A binder for this site on nitrate reductase from Microvirga faces a mixed chemical problem. The target's strands expose hydrophobic side chains beside polar backbone groups, and charged residues surround the patch. Covering nonpolar surface is generally favorable, but polar groups that lose their water need new partners.

Target sequence: MRSPVALFGAFLRGTFGLPKPDREAIERVKELARTALRASPETAFAVNEIACNDPGCPGIETVILVMEPGKKTRALKVQKTLDEVTEQDIRAAFDV

The starting design is a 64-residue minibinder that meets the site with two helices and the loop between them.

Starting sequence: MSESEIDEELVESVAEAIKELREEMGERRFDREAVENLAESAASEINNDPRFVEAVVNAVFEED

This is the structural model for those sequences.
Amino acid sequence: MRSPVALFGAFLRGTFGLPKPDREAIERVKELARTALRASPETAFAVNEIACNDPGCPGIETVILVMEPGKKTRALKVQKTLDEVTEQDIRAAFDV
Amino acid sequence: MSESEIDEELVESVAEAIKELREEMGERRFDREAVENLAESAASEINNDPRFVEAVVNAVFEED
């Protein structure tokens, strides 16, 4: 005679805990940019961090491209990492 | 006019913006891999087409 028992709760804890890739941070910044700039539905964004190796540079900058159909693409620079970028940062960069 | 191809005007617009950034920030900071990564982020918003990425990279570095 046997009585198999499922360990359902241990399953959930055992499969979670790995860090997420930077992809989600990029998507977060794209959403922040869409909101900060009140972008049209046709506007697209490209976002990434750019390494800076110069002695006077803080090390990493976030670059945002604002791609509007039929218009010149705008390039925005924020001297923060992806996780640190805010809507205010994006708005200030756009106004310059 | 053909509308079934890669959007060449968008490719040129994006490449031009990247070239301007490279002039301002320095070509050392904005190497080929940095350009590729940014172009991939753009492609993911449009069609995920690796040919868009390749076209942007070629335009930035003026290959051919």
């Amino acid at each position: 005679m046997r009585s198999p028992v499922a360990l359902f709760g241990a399953f959930l804890r055992g499969t979670f805990g790995l860090p997420k890739p930077d992809r989600e941070a990029i998507e977060r910044v794209k959403e922040l940019a869409r909101t900060a700039l009140r972008a049209s539905p046709e506007t697209a964004f490209a976002v990434n961090e750019i390494a800076c190796n110069d002695p006077g540079c803080p090390g990493i900058e976030t670059v945002i491209l604002v791609m509007e159909p039929g218009k010149k693409t705008r390039a925005l620079k924020v001297q923060k990492t992806l996780d640190e970028v805010t809507e205010q940062d994006i708005r200030a960069a756009f106004d310059v | 006019m053909s509308e079934s191809e890669i959007d060449e005007e968008l490719v040129e617009s994006v490449a031009e913006a990247i070239k301007e950034l490279r002039e301002e920030m320095g070509e050392r900071r904005f190497d080929r891999e940095a350009v590729e990564n940014l172009a991939e982020s753009a492609a993911s918003e449009i069609n995920n087409d690796p040919r868009f990425v390749e076209a942007v990279v070629n335009a930035v570095f003026e290959e051919d």

All structures and binding effects here are computed rather than measured, and they may be mistaken. Every mutation is in the binder, and each mutant is built on and compared with the running best.

## Mutant 1: V14→L, L38→Y

V14 in helix 1 touches target M67, while L38 in helix 2 rests on target A46, V47 and L65. The pair of mutations gives a predicted loss. L14 adds target L65, and Y38 hydrogen-bonds to the backbone of target N48 and V63, but binder I18 and L21 each lose a contact. Fitting the tyrosine may disturb nearby packing. The start remains the running best.

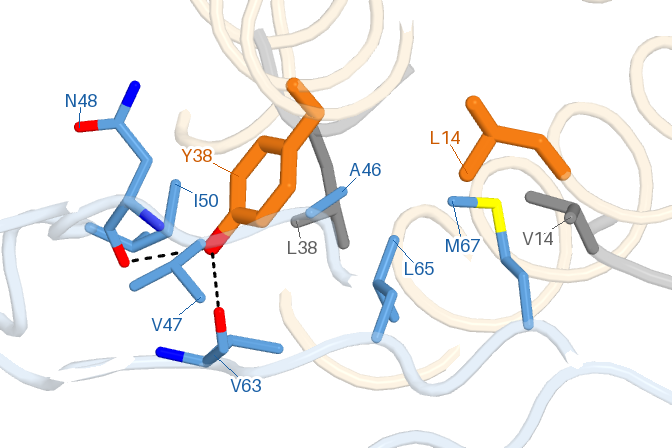
L38→Y and V14→L, with old side chains gray, new ones orange and target residues, including N48, V63, L65 and M67, blue. Here and below, any dashes link polar atoms that lie close in one sampled model; a bond that most other predictions lack is treated as absent in the text.

## Mutant 2: R29→L, S41→Y

Loop residue R29 forms a salt bridge with target E61, and S41 in helix 2 hydrogen-bonds to target K30 and the V47 backbone. This mutant comes out far behind in the prediction and is dropped. L29 touches target I50 and C52, and Y41 touches target I26 and A46. These contacts probably cannot repay the lost polar bonds, which include one from binder E45 to the target backbone.

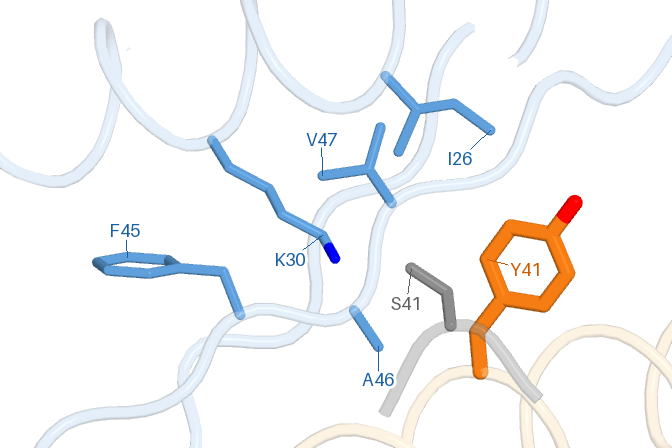
S41→Y beside target I26, K30, A46 and V47.

## Mutant 3: A17→E, M25→Y, L38→F

In helix 1, A17 touches target T73, and M25 lies against target I50, E61, V63 and K77. L38 covers target A46, V47 and L65. The mutant is predicted to bind more tightly and becomes the running best.

E17 adds target A75, Y25 adds a hydrogen bond to target E61, and F38 extends to target N48, I50 and V63. Phenylalanine may suit the patch because it covers more surface without burying a hydroxyl, though the three contributions cannot be separated.

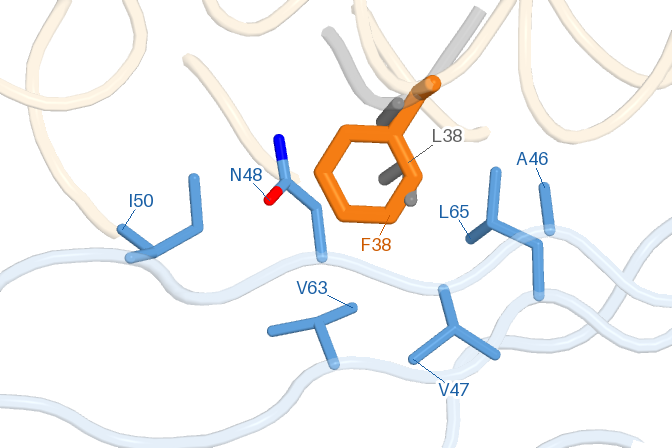
L38→F among target A46, V47, N48, I50, V63 and L65.

## Mutant 4: A34→I, I46→L

Both positions lie in helix 2, where A34 grazes target N48 and I50 and I46 has no lasting contact. The change is computed to be favorable, and both mutations are kept. I34 now sits against target I50, while L46 only brushes target A44. Better burial of I50 is a plausible cause, although leucine also favors helices more than isoleucine does.

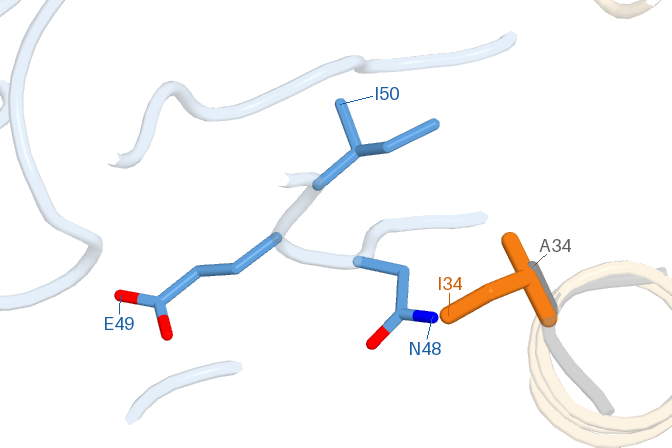
A34→I near target N48, E49 and I50.

## Mutant 5: L10→Y, A42→Q

L10 in helix 1 and A42 in helix 2 both touch target M67. The result is a large predicted loss, so neither mutation is kept. Y10 makes only glancing contacts, Q42 reaches target A46 as well as M67, and binder S41 loses a hydrogen bond to target K30. Glutamine may crowd a place where the helix runs close to the target.

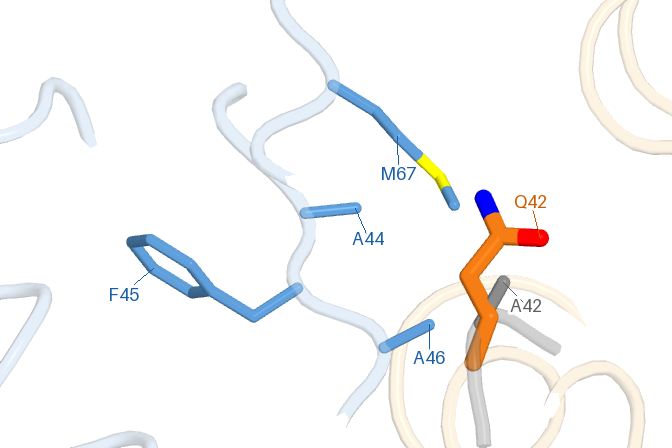
A42→Q with target A44, F45, A46 and M67.

## Mutant 6: L10→Y, E45→L

L10 touches target M67. E45 in helix 2 forms salt bridges with target K30 and R34 and a hydrogen bond to the target's F45 backbone. The mutant is predicted to bind far more weakly and is discarded. Y10 retains M67 and bonds to the backbone of target E42, but L45 touches only target A44. Removing such a well-partnered carboxylate is the likely cost, though Y10 may share the blame.

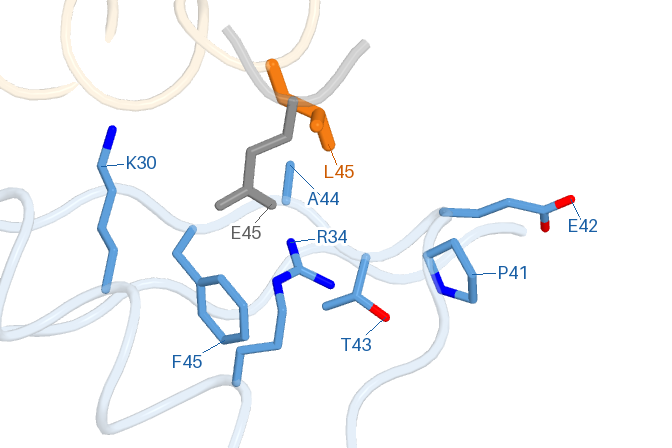
E45→L near target K30, R34, A44 and F45.

## Mutant 7: Y25→L, F38→Y

Y25 hydrogen-bonds to target E61, and F38 covers the patch around target V63 and L65. The pair is computed to be unfavorable, and the running best stands. L25 loses the bond and scarcely reaches its neighbors, while Y38 again bonds to the backbone of target N48 and V63. Both mutants carrying Y38 have fallen behind, suggesting that these bonds may not repay stripping water from the hydroxyl.

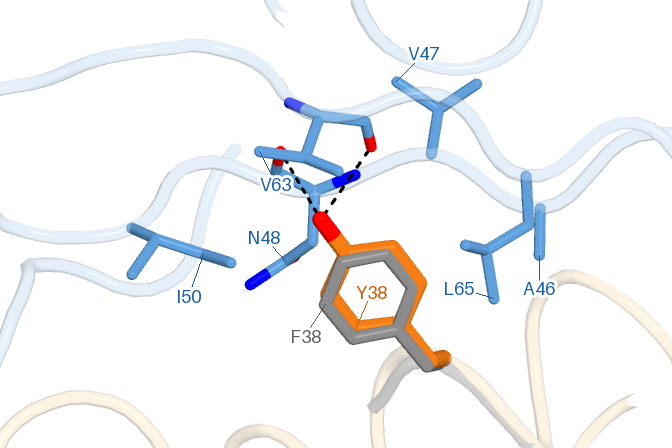
F38→Y among target A46, N48, I50, V63 and L65.

## Mutant 8: S13→E, F30→M, N37→S

S13 in helix 1 hydrogen-bonds to both the side chain and backbone of target T73. F30 in the loop touches target I50, and N37 in helix 2 skims target N48. A large predicted loss rules this mutant out. M30 keeps its contact and S37 gains a bond to N48, but E13 loses both bonds to T73. Serine's short reach probably gives a geometry that glutamate cannot copy.

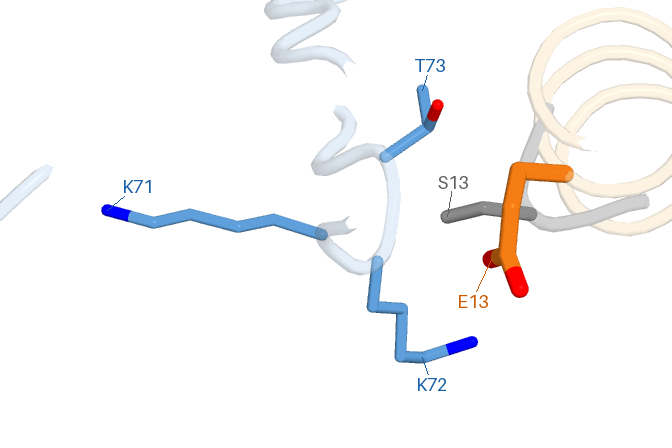
S13→E beside target K71, K72 and T73.

## Mutant 9: L10→I, R29→E, I34→V

L10 touches target M67, R29 and I34 both meet target I50, and R29 now bonds to the backbone of target A51. The mutant comes out behind in the prediction and is set aside. I10 loses steady contact, E29 merely touches A51, and V34 hardly reaches I50. Each mutation thins the interface, so the cost may be shared.

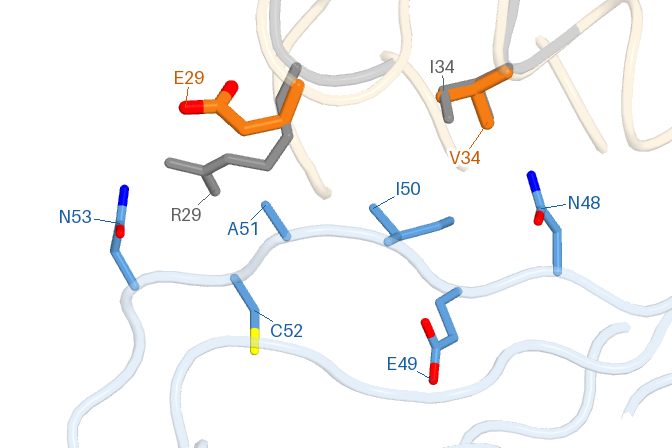
R29→E and I34→V along target N48 to N53.

## Mutant 10: E17→L, A42→W

E17 lies against target T73 and A75, and A42 against target M67. This combination is computed to be strongly unfavorable and is not kept. L17 touches target L65 and T73, and W42 spreads over target A44, F45, A46, L65 and M67. The added contacts do not explain the result. As with glutamine, bulk at position 42 may keep helix 2 from seating well.

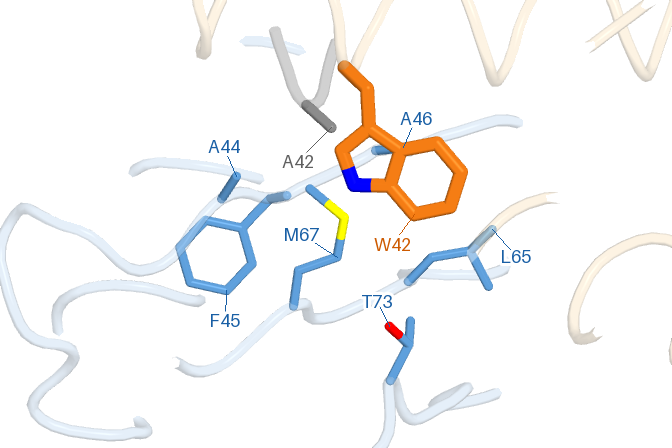
A42→W against target A44, F45, A46, L65 and M67.

## Mutant 11: R29→L, S41→V

R29 bonds to the backbone of target A51, and S41 to target K30 and the V47 backbone. Predicted binding is much weaker, leaving the running best unchanged. L29 makes only faint contacts, V41 retains just target A46, and binder S44 also loses its bond to K30. Since even small valine fares poorly, the serine hydroxyl probably matters, but both replacements of S41 come paired with R29→L.

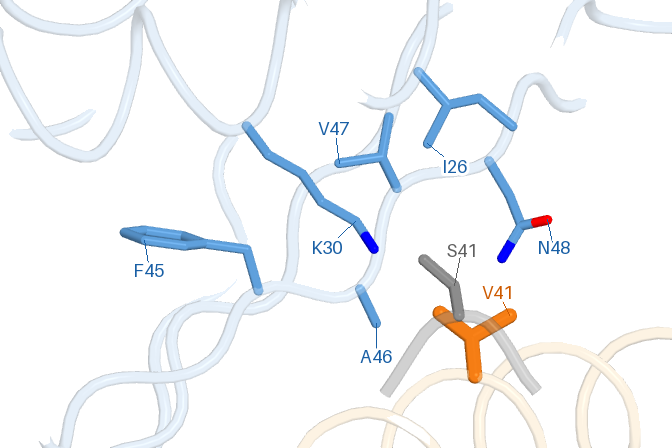
S41→V near target K30, A46 and V47.

## Mutant 12: F38→L, A42→G, S44→E

Along helix 2, F38 covers the central patch, A42 touches target M67, and S44 hydrogen-bonds to target K30. The prediction is essentially unchanged, and the running best stays. L38 gives up target V63 and G42 makes little contact, while E44 forms a salt bridge with K30 but sits near the like charge of target E27. Binder F52 picks up M67. Gains and losses may cancel.

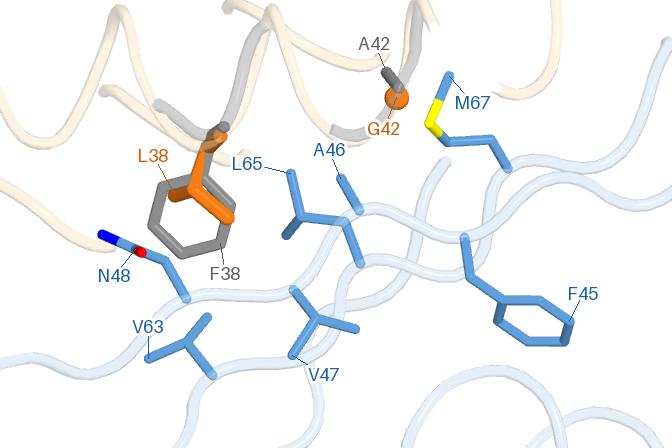
F38→L and A42→G with target A46, V63, L65 and M67.

## Mutant 13: V11→A, V14→L

In helix 1, V11 makes no stable contact and V14 touches target M67. The outcome is a predicted gain, and this mutant becomes the running best. A11 stays off the interface, while L14 spans target L65 and M67. That extra hydrophobic coverage is the likely benefit, even though binder Y25 loses target V63. The same leucine appears in mutant 1, which points toward Y38 as the problem there.

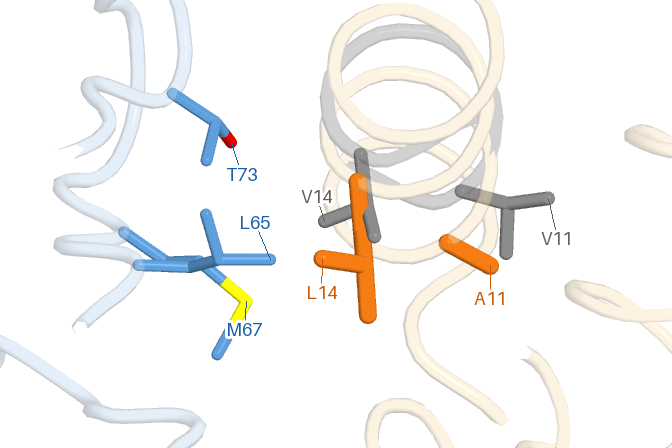
V14→L and V11→A, shown with target L65, M67 and T73.

## Mutant 14: E17→D, E33→K

E17 now forms a salt bridge with target K72 and touches target T73 and A75. E33 in helix 2 has no regular partner on the target. The mutant falls far behind in the prediction and is dropped. D17 hydrogen-bonds to T73 but loses K72 and A75, and binder L21 also loses A75. Aspartate may be too short, and it is a poorer helix former. K33 makes no steady contact, though its reversed charge could matter.

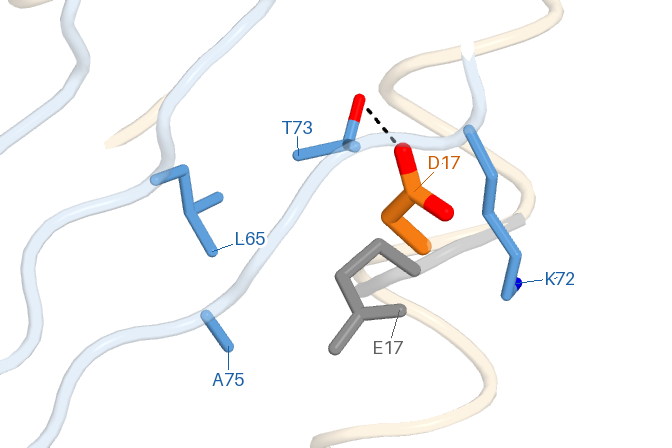
E17→D beside target L65, K72, T73 and A75.

## Mutant 15: E20→V, L21→F

In helix 1, E20 pairs with target K72 and L21 touches target A75. The predicted loss is large, and neither mutation is carried forward. F21 adds target V63, L65 and K77, but V20 leaves the interface and binder Y25 loses K77. The ring may displace its neighbor while the lost salt bridge goes unreplaced.

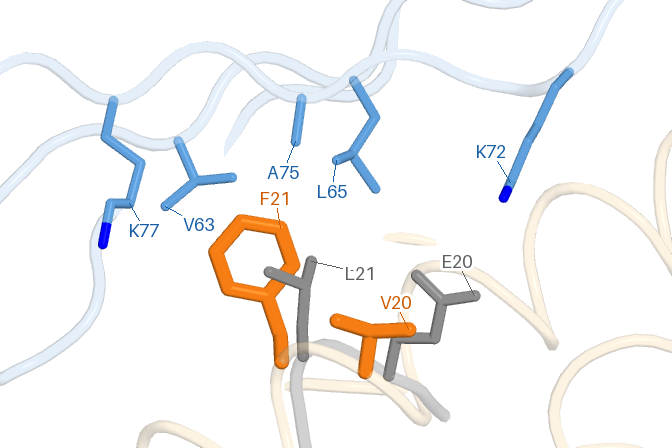
L21→F and E20→V with target V63, L65, K72, A75 and K77.

## Mutant 16: E17→R, F38→L

E17 pairs with target K72, and F38 reaches across the patch to target V63. The mutant is predicted to bind more weakly and is not kept. R17 retains target T73 and A75 without the salt bridge, and L38 loses V63. Binder E24 and Y25 also lose their bonds to target K77 and E61, respectively. Because L38 is tolerated in mutant 12, the charge reversal is a reasonable suspect.

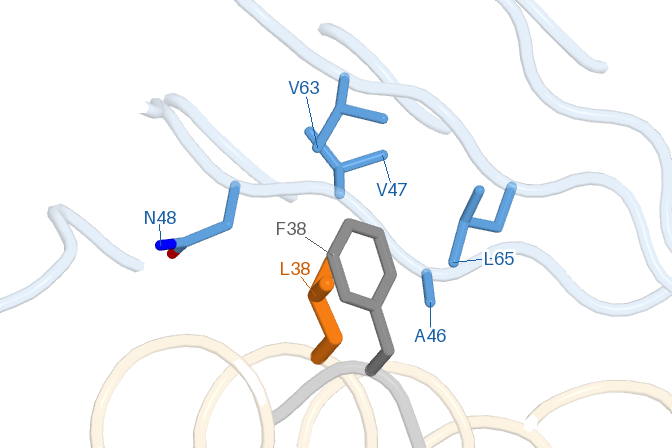
F38→L among target A46, V47, N48, V63 and L65.

## What the target wants

The overall best is mutant 13, which carries V11→A, V14→L, A17→E, M25→Y, A34→I, L38→F and I46→L. It comes out far ahead of the start in the prediction, and its interface is modelled with confidence.

Final sequence: MSESEIDEELAESLAEEIKELREEYGERRFDREIVENFAESAASELNNDPRFVEAVVNAVFEED

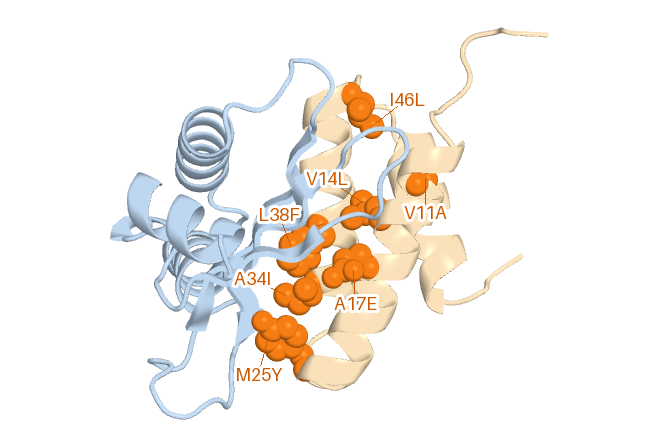
The final complex, with the target pale blue, the binder pale orange and side chains that differ from the start as orange spheres.

The predictions favor a fitted hydrophobic center: binder L14 over target L65 and M67, binder F38 across target A46, V63 and L65, and binder F30 and I34 on target I50. Around it they favor well-placed polar groups. Binder S13 and S41 bond to the target backbone, and binder Y25 bonds to target E61. Glutamates answer the positive rim, with binder E17 and E20 meeting target K72, E24 meeting target K77, and E45 meeting target K30 and R34.

Since the mutations come in groups, each preference is an inference. The predictions argue against bulk at binder position 42, tyrosine at 10 or 38, and replacing R29, S13, S41 or the paired glutamates. They favor added hydrophobic contact where it leaves the surrounding hydrogen bonds and salt bridges intact.